The target was a molybdopterin-binding oxidoreductase protein from Candidatus Bipolaricaulota, or possibly one domain of it.

Target sequence: MSFLFPVRLGRRALACHEATGGLPYRAMMPARLPVGQRWVEKPIPYDIGPVPDIALPRFRLRLFGAVGHPGELSWDELLRLPQTTVQADFHCVTGWSVPDLVWEGIPTGAIVDLVRPHPGVTWVIAYGREGYTTNVPYPQFQDAHSLLAHRLNGAPLPPEHGAPLRLVVPSLYAWKSAKYLSALEFLTSFRRGHWEARGYHDVGDPWREERFRS

The site consisted largely of loops, with helix and strand segments, and mixed aromatic side chains with charged ones. The binder was a 68-residue miniprotein with three helices and a short tail.

Starting sequence: MKLSEKQEKILEQMQNVIRLSGEEDPEKGEKLLKELDKDYRSASVEERQEVDQKFHQIIAKKTGYSLF

Folding the sequences together gives this model.
């Protein structure tokens, strides 16, 4: 197998090493490609029917739950928040991974700073189209690489990838990255989303191969 | 369709877990989920990927939600 980190040993890979404070990386999590995954160039297409088409002036992101400052953000208000660029691999629980996707959007930390979640928050529910939900552990939600993306690979987020706005949590399997994001709910309790209620793992860490809840 | 008997069993187990959630029998669902996980882990990576792809196609058509 090639070097533990991707052949692209750019600033991101070096920052990962430096972020550990000089301590050895966990030997059990050294490989770039998680167990049971294969690299592909593009996501495997599935027929999911018509995708949403929302005019941006009508877009709203609702922020609520156990927070100090609940509210709604319009598209223009979202674009005035801090913006970041994240390059990360993307891992689908169905066994394929896409290397080096480039996301642009609002870091989840900016959302946290805005709404000020209560100290006991442990989970965030992301809401997508037509009642889709997924629960995300709060640490992974606020990870430095997690963002609300509106651009992918230098272009506006395509409809099939969740336009106009997608939660992206690169540290977890792809279903945790809710497409067509419409709301975030901060919880001091535990509640499962769509796939988690249907047998998929509550956390979904690819490096632990957390596919099913058992 | 090109799934083996083992893969077809796993695919059926996945669909049954979904139906059990609609029947409001979480204890039976959890027991079946443990059996699913055991059988899934016994399959090769290639067998798992084929089953997951088929399951995803079925459930994406039925629900409009995807695992990606």
């Amino acid at each position: 197998m090639s070097f533990l980190f991707p052949v692209r040993l750019g600033r991101r890979a070096l920052a990962c090493h430096e972020a550990t404070g000089g301590l050895p990386y966990r030997a059990m999590m050294p490989a770039r490609l998680p167990v049971g995954q294969r690299w592909v160039e593009k996501p495997i297409p599935y027929d999911i029917g018509p995708v949403p088409d929302i005019a941006l002036p009508r877009f709203r992101l609702r922020l609520f739950g156990a927070v100090g400052h609940p509210g709604e953000l319009s598209w223009d208000e979202l674009l005035r928040l801090p913006q970041t660029t994240v390059q990360a691999d993307f891992h689908c629980v169905t066994g394929w991974s896409v290397p080096d996707l480039v996301w642009e959007g609002i870091p989840t930390g900016a959302i946290v700073d805005l709404v000020r979640p209560h100290p006991g928050v442990t989970w965030v529910i992301a809401y997508g189209r037509e009642g889709y939900t997924t629960n995300v552990p709060y640490p992974q939600f606020q990870d430095a690489h997690s963002l609300l993306a509106h651009r992918l690979n230098g272009a506006p987020l395509p409809p099939e990838h969740g336009a106009p706005l997608r939660l992206v949590v690169p540290s977890l399997y792809a279903w945790k990255s809710a497409k067509y994001l419409s709301a975030l709910e901060f919880l001091t309790s535990f509640r499962r989303g769509h796939w988690e209620a249907r047998g998929y793992h509550d956390v979904g860490d690819p490096w632990r191969e957390e596919r099913f809840r058992s | 369709m090109k799934l083996s008997e083992k893969q077809e069993k796993i695919l059926e187990q996945m669909q049954n877990v979904i139906r059990l959630s609609g029947e409001e029998d979480p204890e039976k669902g959890e027991k079946l989920l443990k059996e699913l996980d055991k059988d899934y882990r016994s399959a090769s990576v290639e067998e798992r990927q084929e089953v997951d792809q088929k399951f995803h196609q079925i459930i994406a058509k039925k629900t409009g939600y995807s695992l990606f």

At the outset, binder helix 2 lay against target residues Arg211 to Ser214, helix 3 ran past the target's Arg38, Thr94 and Tyr46, and the tail reached its Trp96, Trp175 and Trp195. All structures and binding outcomes here were computed predictions, and none was measured experimentally.

Step 1 put glutamate in place of Lys34 and phenylalanine in place of Leu36, and ranked far lower than the start. These helix 2 positions had rested against target Ser214 and Phe212, respectively. The variant could not be placed reliably, so neither the charge reversal nor the added bulk could be singled out.

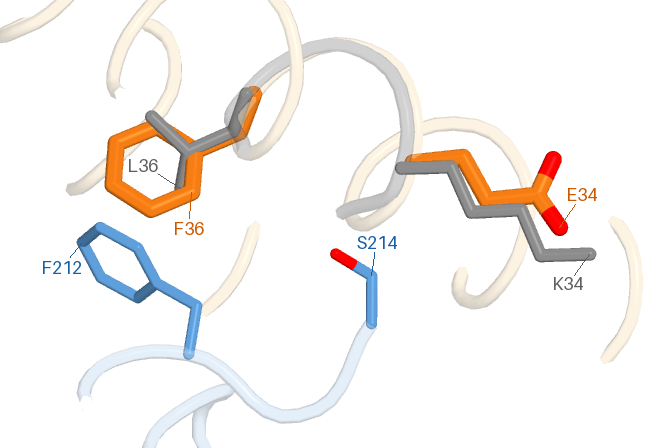
Glutamate in place of Lys34 and phenylalanine in place of Leu36, overlaid on the earlier pose near target Phe212 and Ser214, with old side chains gray, new ones orange and target residues blue. In every panel, a dashed line is a polar contact in that particular model; the discussion ignores those that don't recur across predictions.

Step 2, aspartate in place of Glu46, gave a predicted gain. The helix 3 glutamate had no lasting partner, whereas aspartate formed a salt bridge with target Arg38, perhaps because the shorter side chain held its charge in a better position. Binder Glu30 lost its bridge to target Arg213, but this variant became the working design.

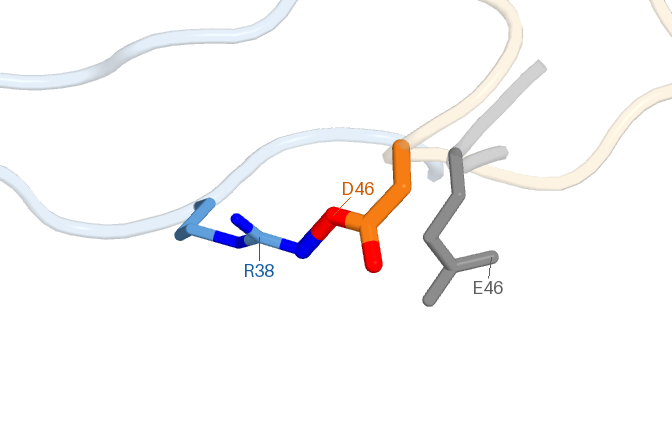
Aspartate in place of Glu46, beside target Arg38.

Step 3 introduced aspartate in place of Phe68 and came out far ahead in the prediction. The terminal phenylalanine had lain among target Pro43, Tyr46, Phe90 and Trp96. Aspartate still touched Tyr46 and Trp96, exchanged a backbone hydrogen bond to target Lys179 for a salt bridge, and bonded through its backbone to target Arg166. These basic neighbours apparently suited an acid better than a ring. The edit was kept.

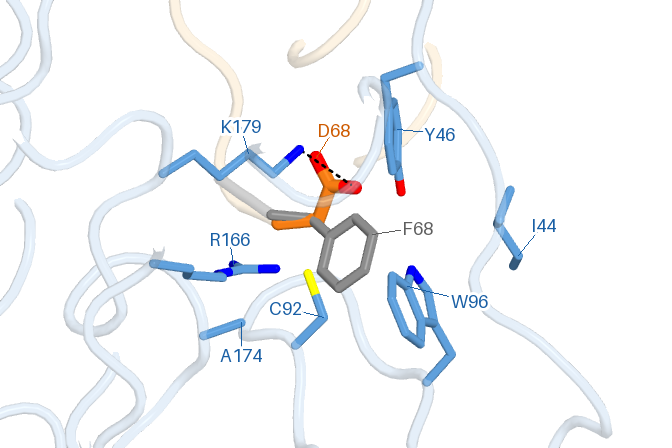
Aspartate in place of Phe68, among target Tyr46, Trp96, Arg166 and Lys179.

Step 4, phenylalanine in place of both Leu67 and Asp68, was inferior by the score to the working design. Phe67 retained most of leucine's contacts, including the backbone hydrogen bond with target Trp175, but no longer packed against that residue. Phe68 gave up the bridge to target Lys179. Given step 3, that reversal could have accounted for the loss by itself.

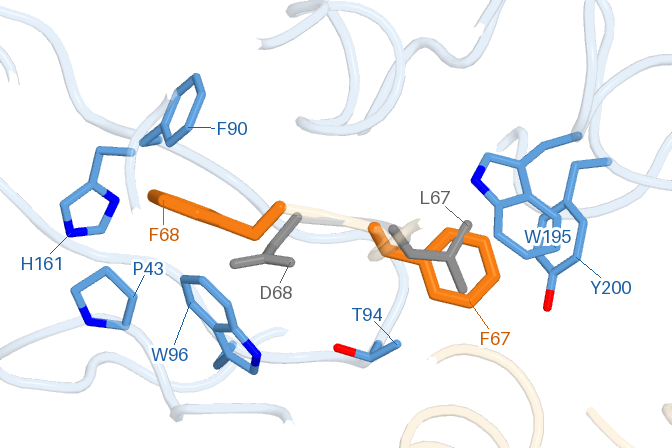
Phenylalanine in place of Leu67 and Asp68, with target Phe90, Trp96, Trp195 and Tyr200.

Step 5 tried histidine in place of Tyr65 and ranked about level, so it was not adopted. In the tail, the smaller ring still lay against target Glu130, Gly131, Tyr132 and His194, but lost tyrosine's hydrogen bonds to the backbone of the first two. Those bonds seemed to matter little.

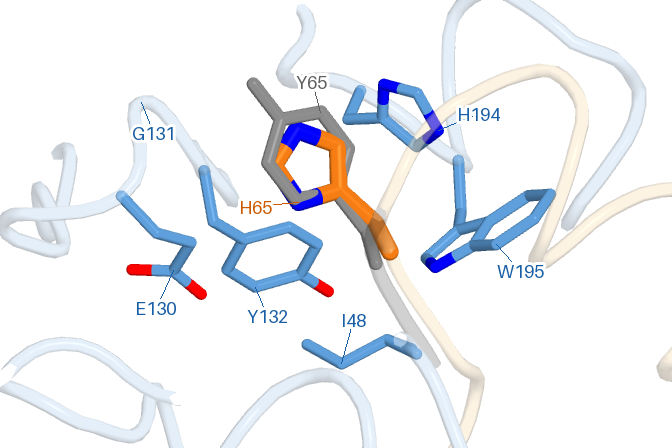
Histidine in place of Tyr65, near target Glu130, Gly131, Tyr132 and His194.

Step 6 combined methionine in place of Phe55 with valine in place of Leu67, for a large predicted loss. Phe55, on helix 3, had only grazed target Tyr200, while Leu67 had nestled among target Val93, Thr94, Trp175, Trp195 and Tyr200. Valine may have been too short for that hydrophobic pocket, but with two edits and no dependable pose, the cause stayed open.

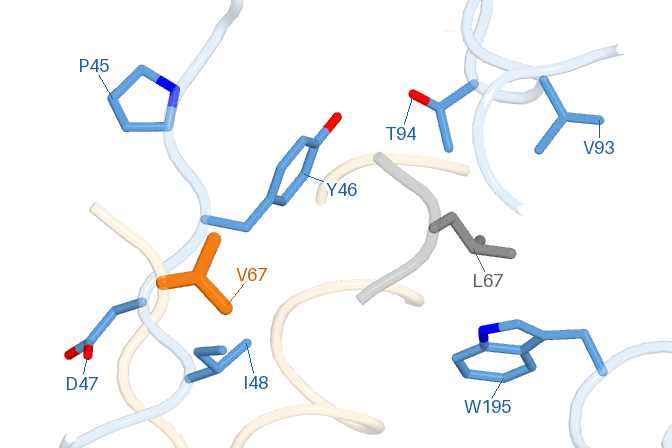
Valine in place of Leu67, overlaid on the earlier pose near target Val93, Thr94 and Trp195.

Step 7, methionine in place of Asp52 and histidine in place of Tyr65, came out far behind in the prediction. On helix 3, Asp52 had touched target Thr94, and methionine also reached Val93 and Tyr200. His65 again lacked the bonds to the target backbone. Since histidine alone had been neutral, methionine was the likelier cause, although its added contacts did not explain why.

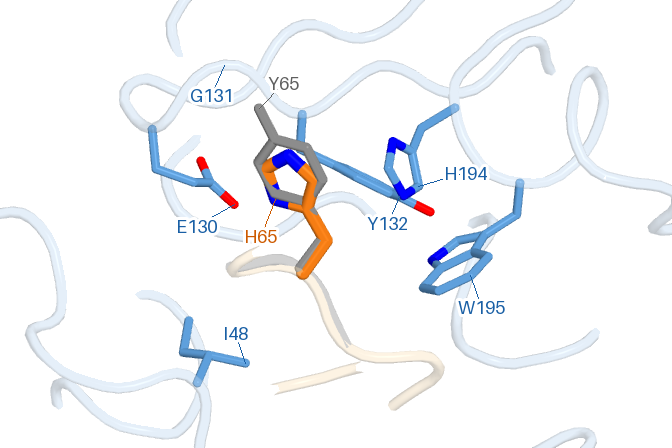
Histidine in place of Tyr65, with target Glu130, Tyr132 and His194.

Step 8 put tyrosine in place of Leu33 and was far inferior by the score. This helix 2 position stayed against target Gly199 and Arg213 and even gained a hydrogen bond to the arginine. The contacts offered no clear reason for the loss, though the larger ring may have been awkward to fit so near the target backbone.

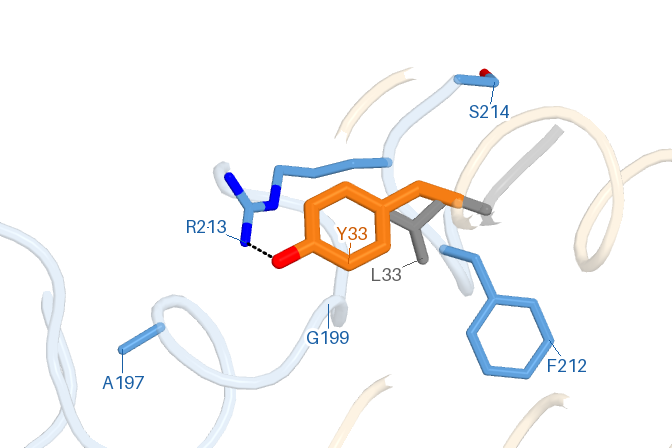
Tyrosine in place of Leu33, beside target Gly199, Phe212 and Arg213.

Step 9, isoleucine in place of Gln53, left the ranking essentially unchanged. The helix 3 glutamine had brushed target Ile44 and Tyr46, and isoleucine settled against Ile44. This hydrophobic contact brought no evident benefit, and Gln53 stayed.

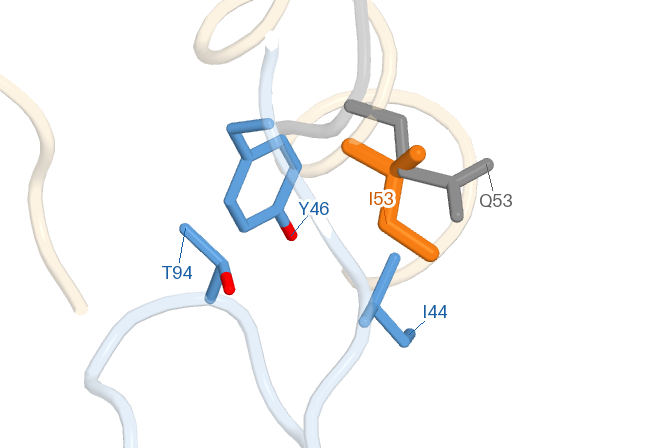
Isoleucine in place of Gln53, near target Ile44, Tyr46 and Thr94.

Step 10, arginine in place of Leu67, was expected to reduce affinity sharply. The residue left its hydrophobic pocket, lost the backbone hydrogen bond with target Trp175 and lay against target Gly49 instead. The whole binder shifted, breaking the bridge between its Arg48 and target Glu209. The pocket probably could not accommodate a long, charged side chain.

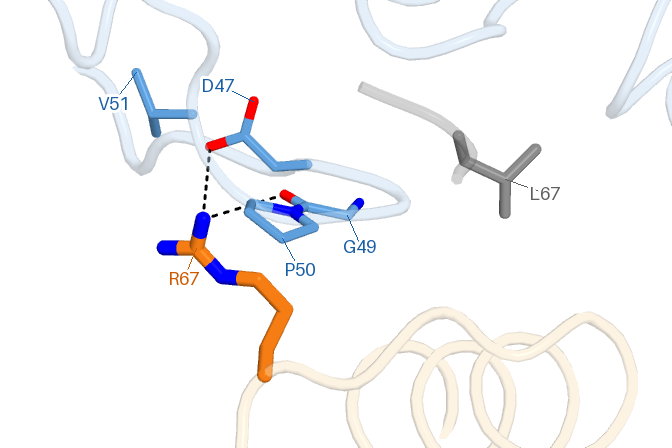
Arginine in place of Leu67, with the old binder overlaid on the new pose near target Asp47, Gly49, Pro50 and Val51.

Step 11 paired tyrosine in place of Asp52 with phenylalanine in place of Asp68, and ranked far lower. It removed the acids that had met target Thr94 and Lys179, and no trustworthy pose emerged. Phenylalanine was already disfavoured at position 68, so tyrosine's share of the loss was unclear.

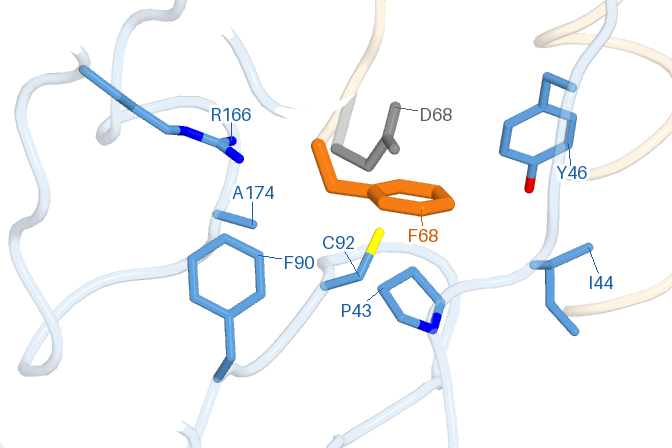
Phenylalanine in place of Asp68, with target Pro43, Tyr46, Phe90 and Arg166.

Step 12, alanine in place of Leu33 and methionine in place of Gln49, was superior by the score. Alanine only skimmed target Gly199, Phe212 and Arg213. On helix 3, methionine gave up glutamine's hydrogen bond to target Arg38 but stayed against it and extended to target Gly95 and Trp96. Binder Phe55 also came against target Trp195. Broader nonpolar packing, less bulk at position 33, or both may have helped. Both edits entered the working design.

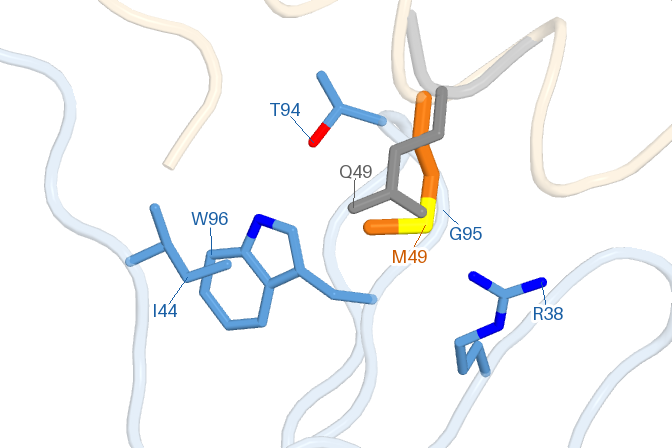
Methionine in place of Gln49, beside target Arg38, Gly95 and Trp96.

Step 13 put alanine in place of Gly22 and histidine in place of Tyr65, and ranked higher. On helix 1, alanine lightly touched target Ala197, where glycine had had no steady contact. Histidine lost tyrosine's hydrogen bonds but kept its neighbours and added target Trp195. Nearby, binder Thr63 gained a hydrogen bond to target His194, and binder Lys61 met target Ile48. Alanine may have steadied its helix, but histidine had been neutral only in an earlier design, so the credit could not be divided. Both were carried forward.

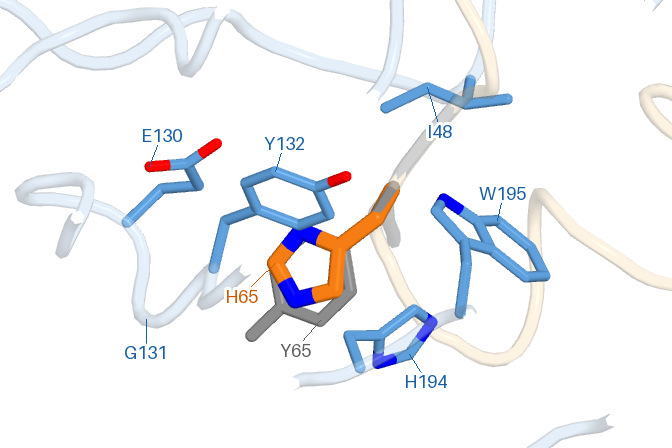
Histidine in place of Tyr65, among target Glu130, Tyr132, His194 and Trp195.

Step 14, aspartate in place of Thr63, brought a predicted loss. At this end of helix 3, aspartate still touched target His194 but traded the hydrogen bond to it for a salt bridge with target Arg198. Binder Lys61 also parted from target Ile48. The new charge pair seemingly did not repay what it displaced.

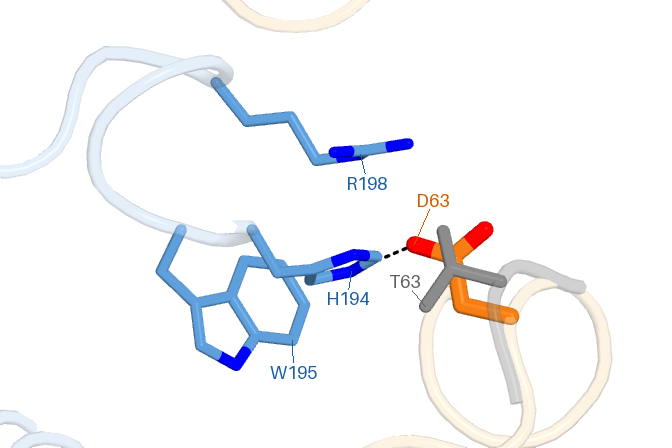
Aspartate in place of Thr63, near target His194, Trp195 and Arg198.

Step 15 introduced tryptophan in place of Ser21 and isoleucine in place of Leu36, and fell far behind in the prediction. The helix 1 serine had sat at the fringe of target Ala197 to Gly199 and Arg213. In a shifted pose, tryptophan met target Met1, position 36 lost target Phe212, and binder Ile18 left target Arg198. Either tryptophan's bulk or isoleucine's different branching could have displaced the binder.

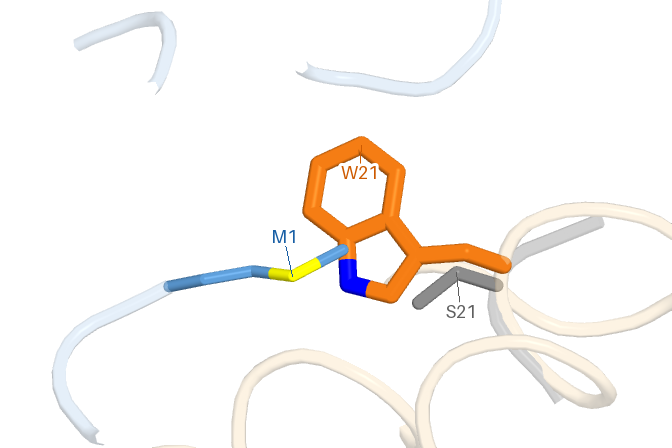
Tryptophan in place of Ser21, with the old binder overlaid on the new pose near target Met1.

Step 16, leucine in place of Tyr40 and aspartate in place of His56, was expected to reduce affinity greatly. Tyr40 on helix 2 had leaned on target Arg211 and Phe212, and His56 on helix 3 on target Tyr46. Removing both rings plausibly weakened the packing of both helices, but the variant's placement was too uncertain to confirm it.

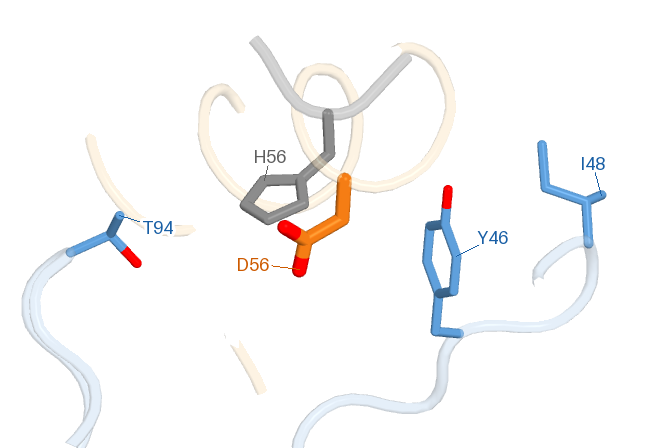
Aspartate in place of His56, with target Tyr46, Ile48 and Thr94.

The best design overall was the working design from step 13, which ranked far higher than the start and had a confidently predicted interface. It differed from the start by Ala22, Ala33, Asp46, Met49, His65 and Asp68.

Final sequence: MKLSEKQEKILEQMQNVIRLSAEEDPEKGEKLAKELDKDYRSASVDERMEVDQKFHQIIAKKTGHSLD

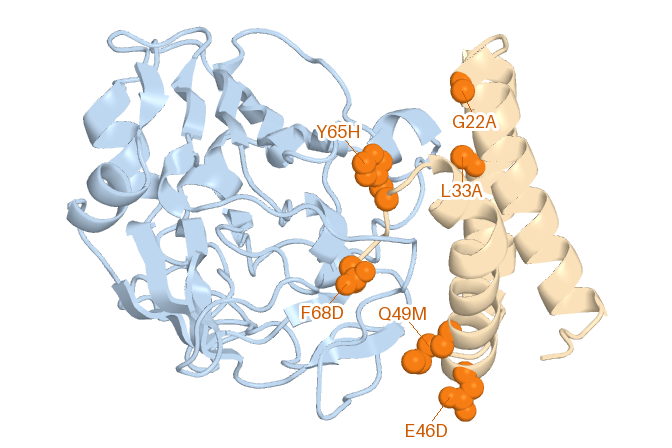
The whole final complex, with the target pale blue, the binder pale orange and the side chains that differ from the start as orange spheres.

The predictions most clearly favoured short acids on the binder facing two basic spots on the target: Asp68 at Lys179 and Arg166, and Asp46 at Arg38. They also favoured leucine at binder position 67, in the pocket lined by target Val93, Trp175, Trp195 and Tyr200, and accepted either tyrosine or histidine at 65. Threonine was preferred to aspartate at 63, beside target His194. Methionine at 49, reaching target Trp96, was favoured together with alanine at 33, as was alanine at 22 together with histidine at 65. The best design also retained Leu36 and Tyr40 against target Phe212, Asp52 against target Thr94 and His56 against target Tyr46, although these were only ever edited in pairs.

The predictions disfavoured arginine at binder position 67, phenylalanine at 68, tyrosine at 33 and probably large uncharged side chains at 52. An extra contact did not by itself raise a design's rank: this target appeared to reward side chains matched to their surroundings in both size and charge.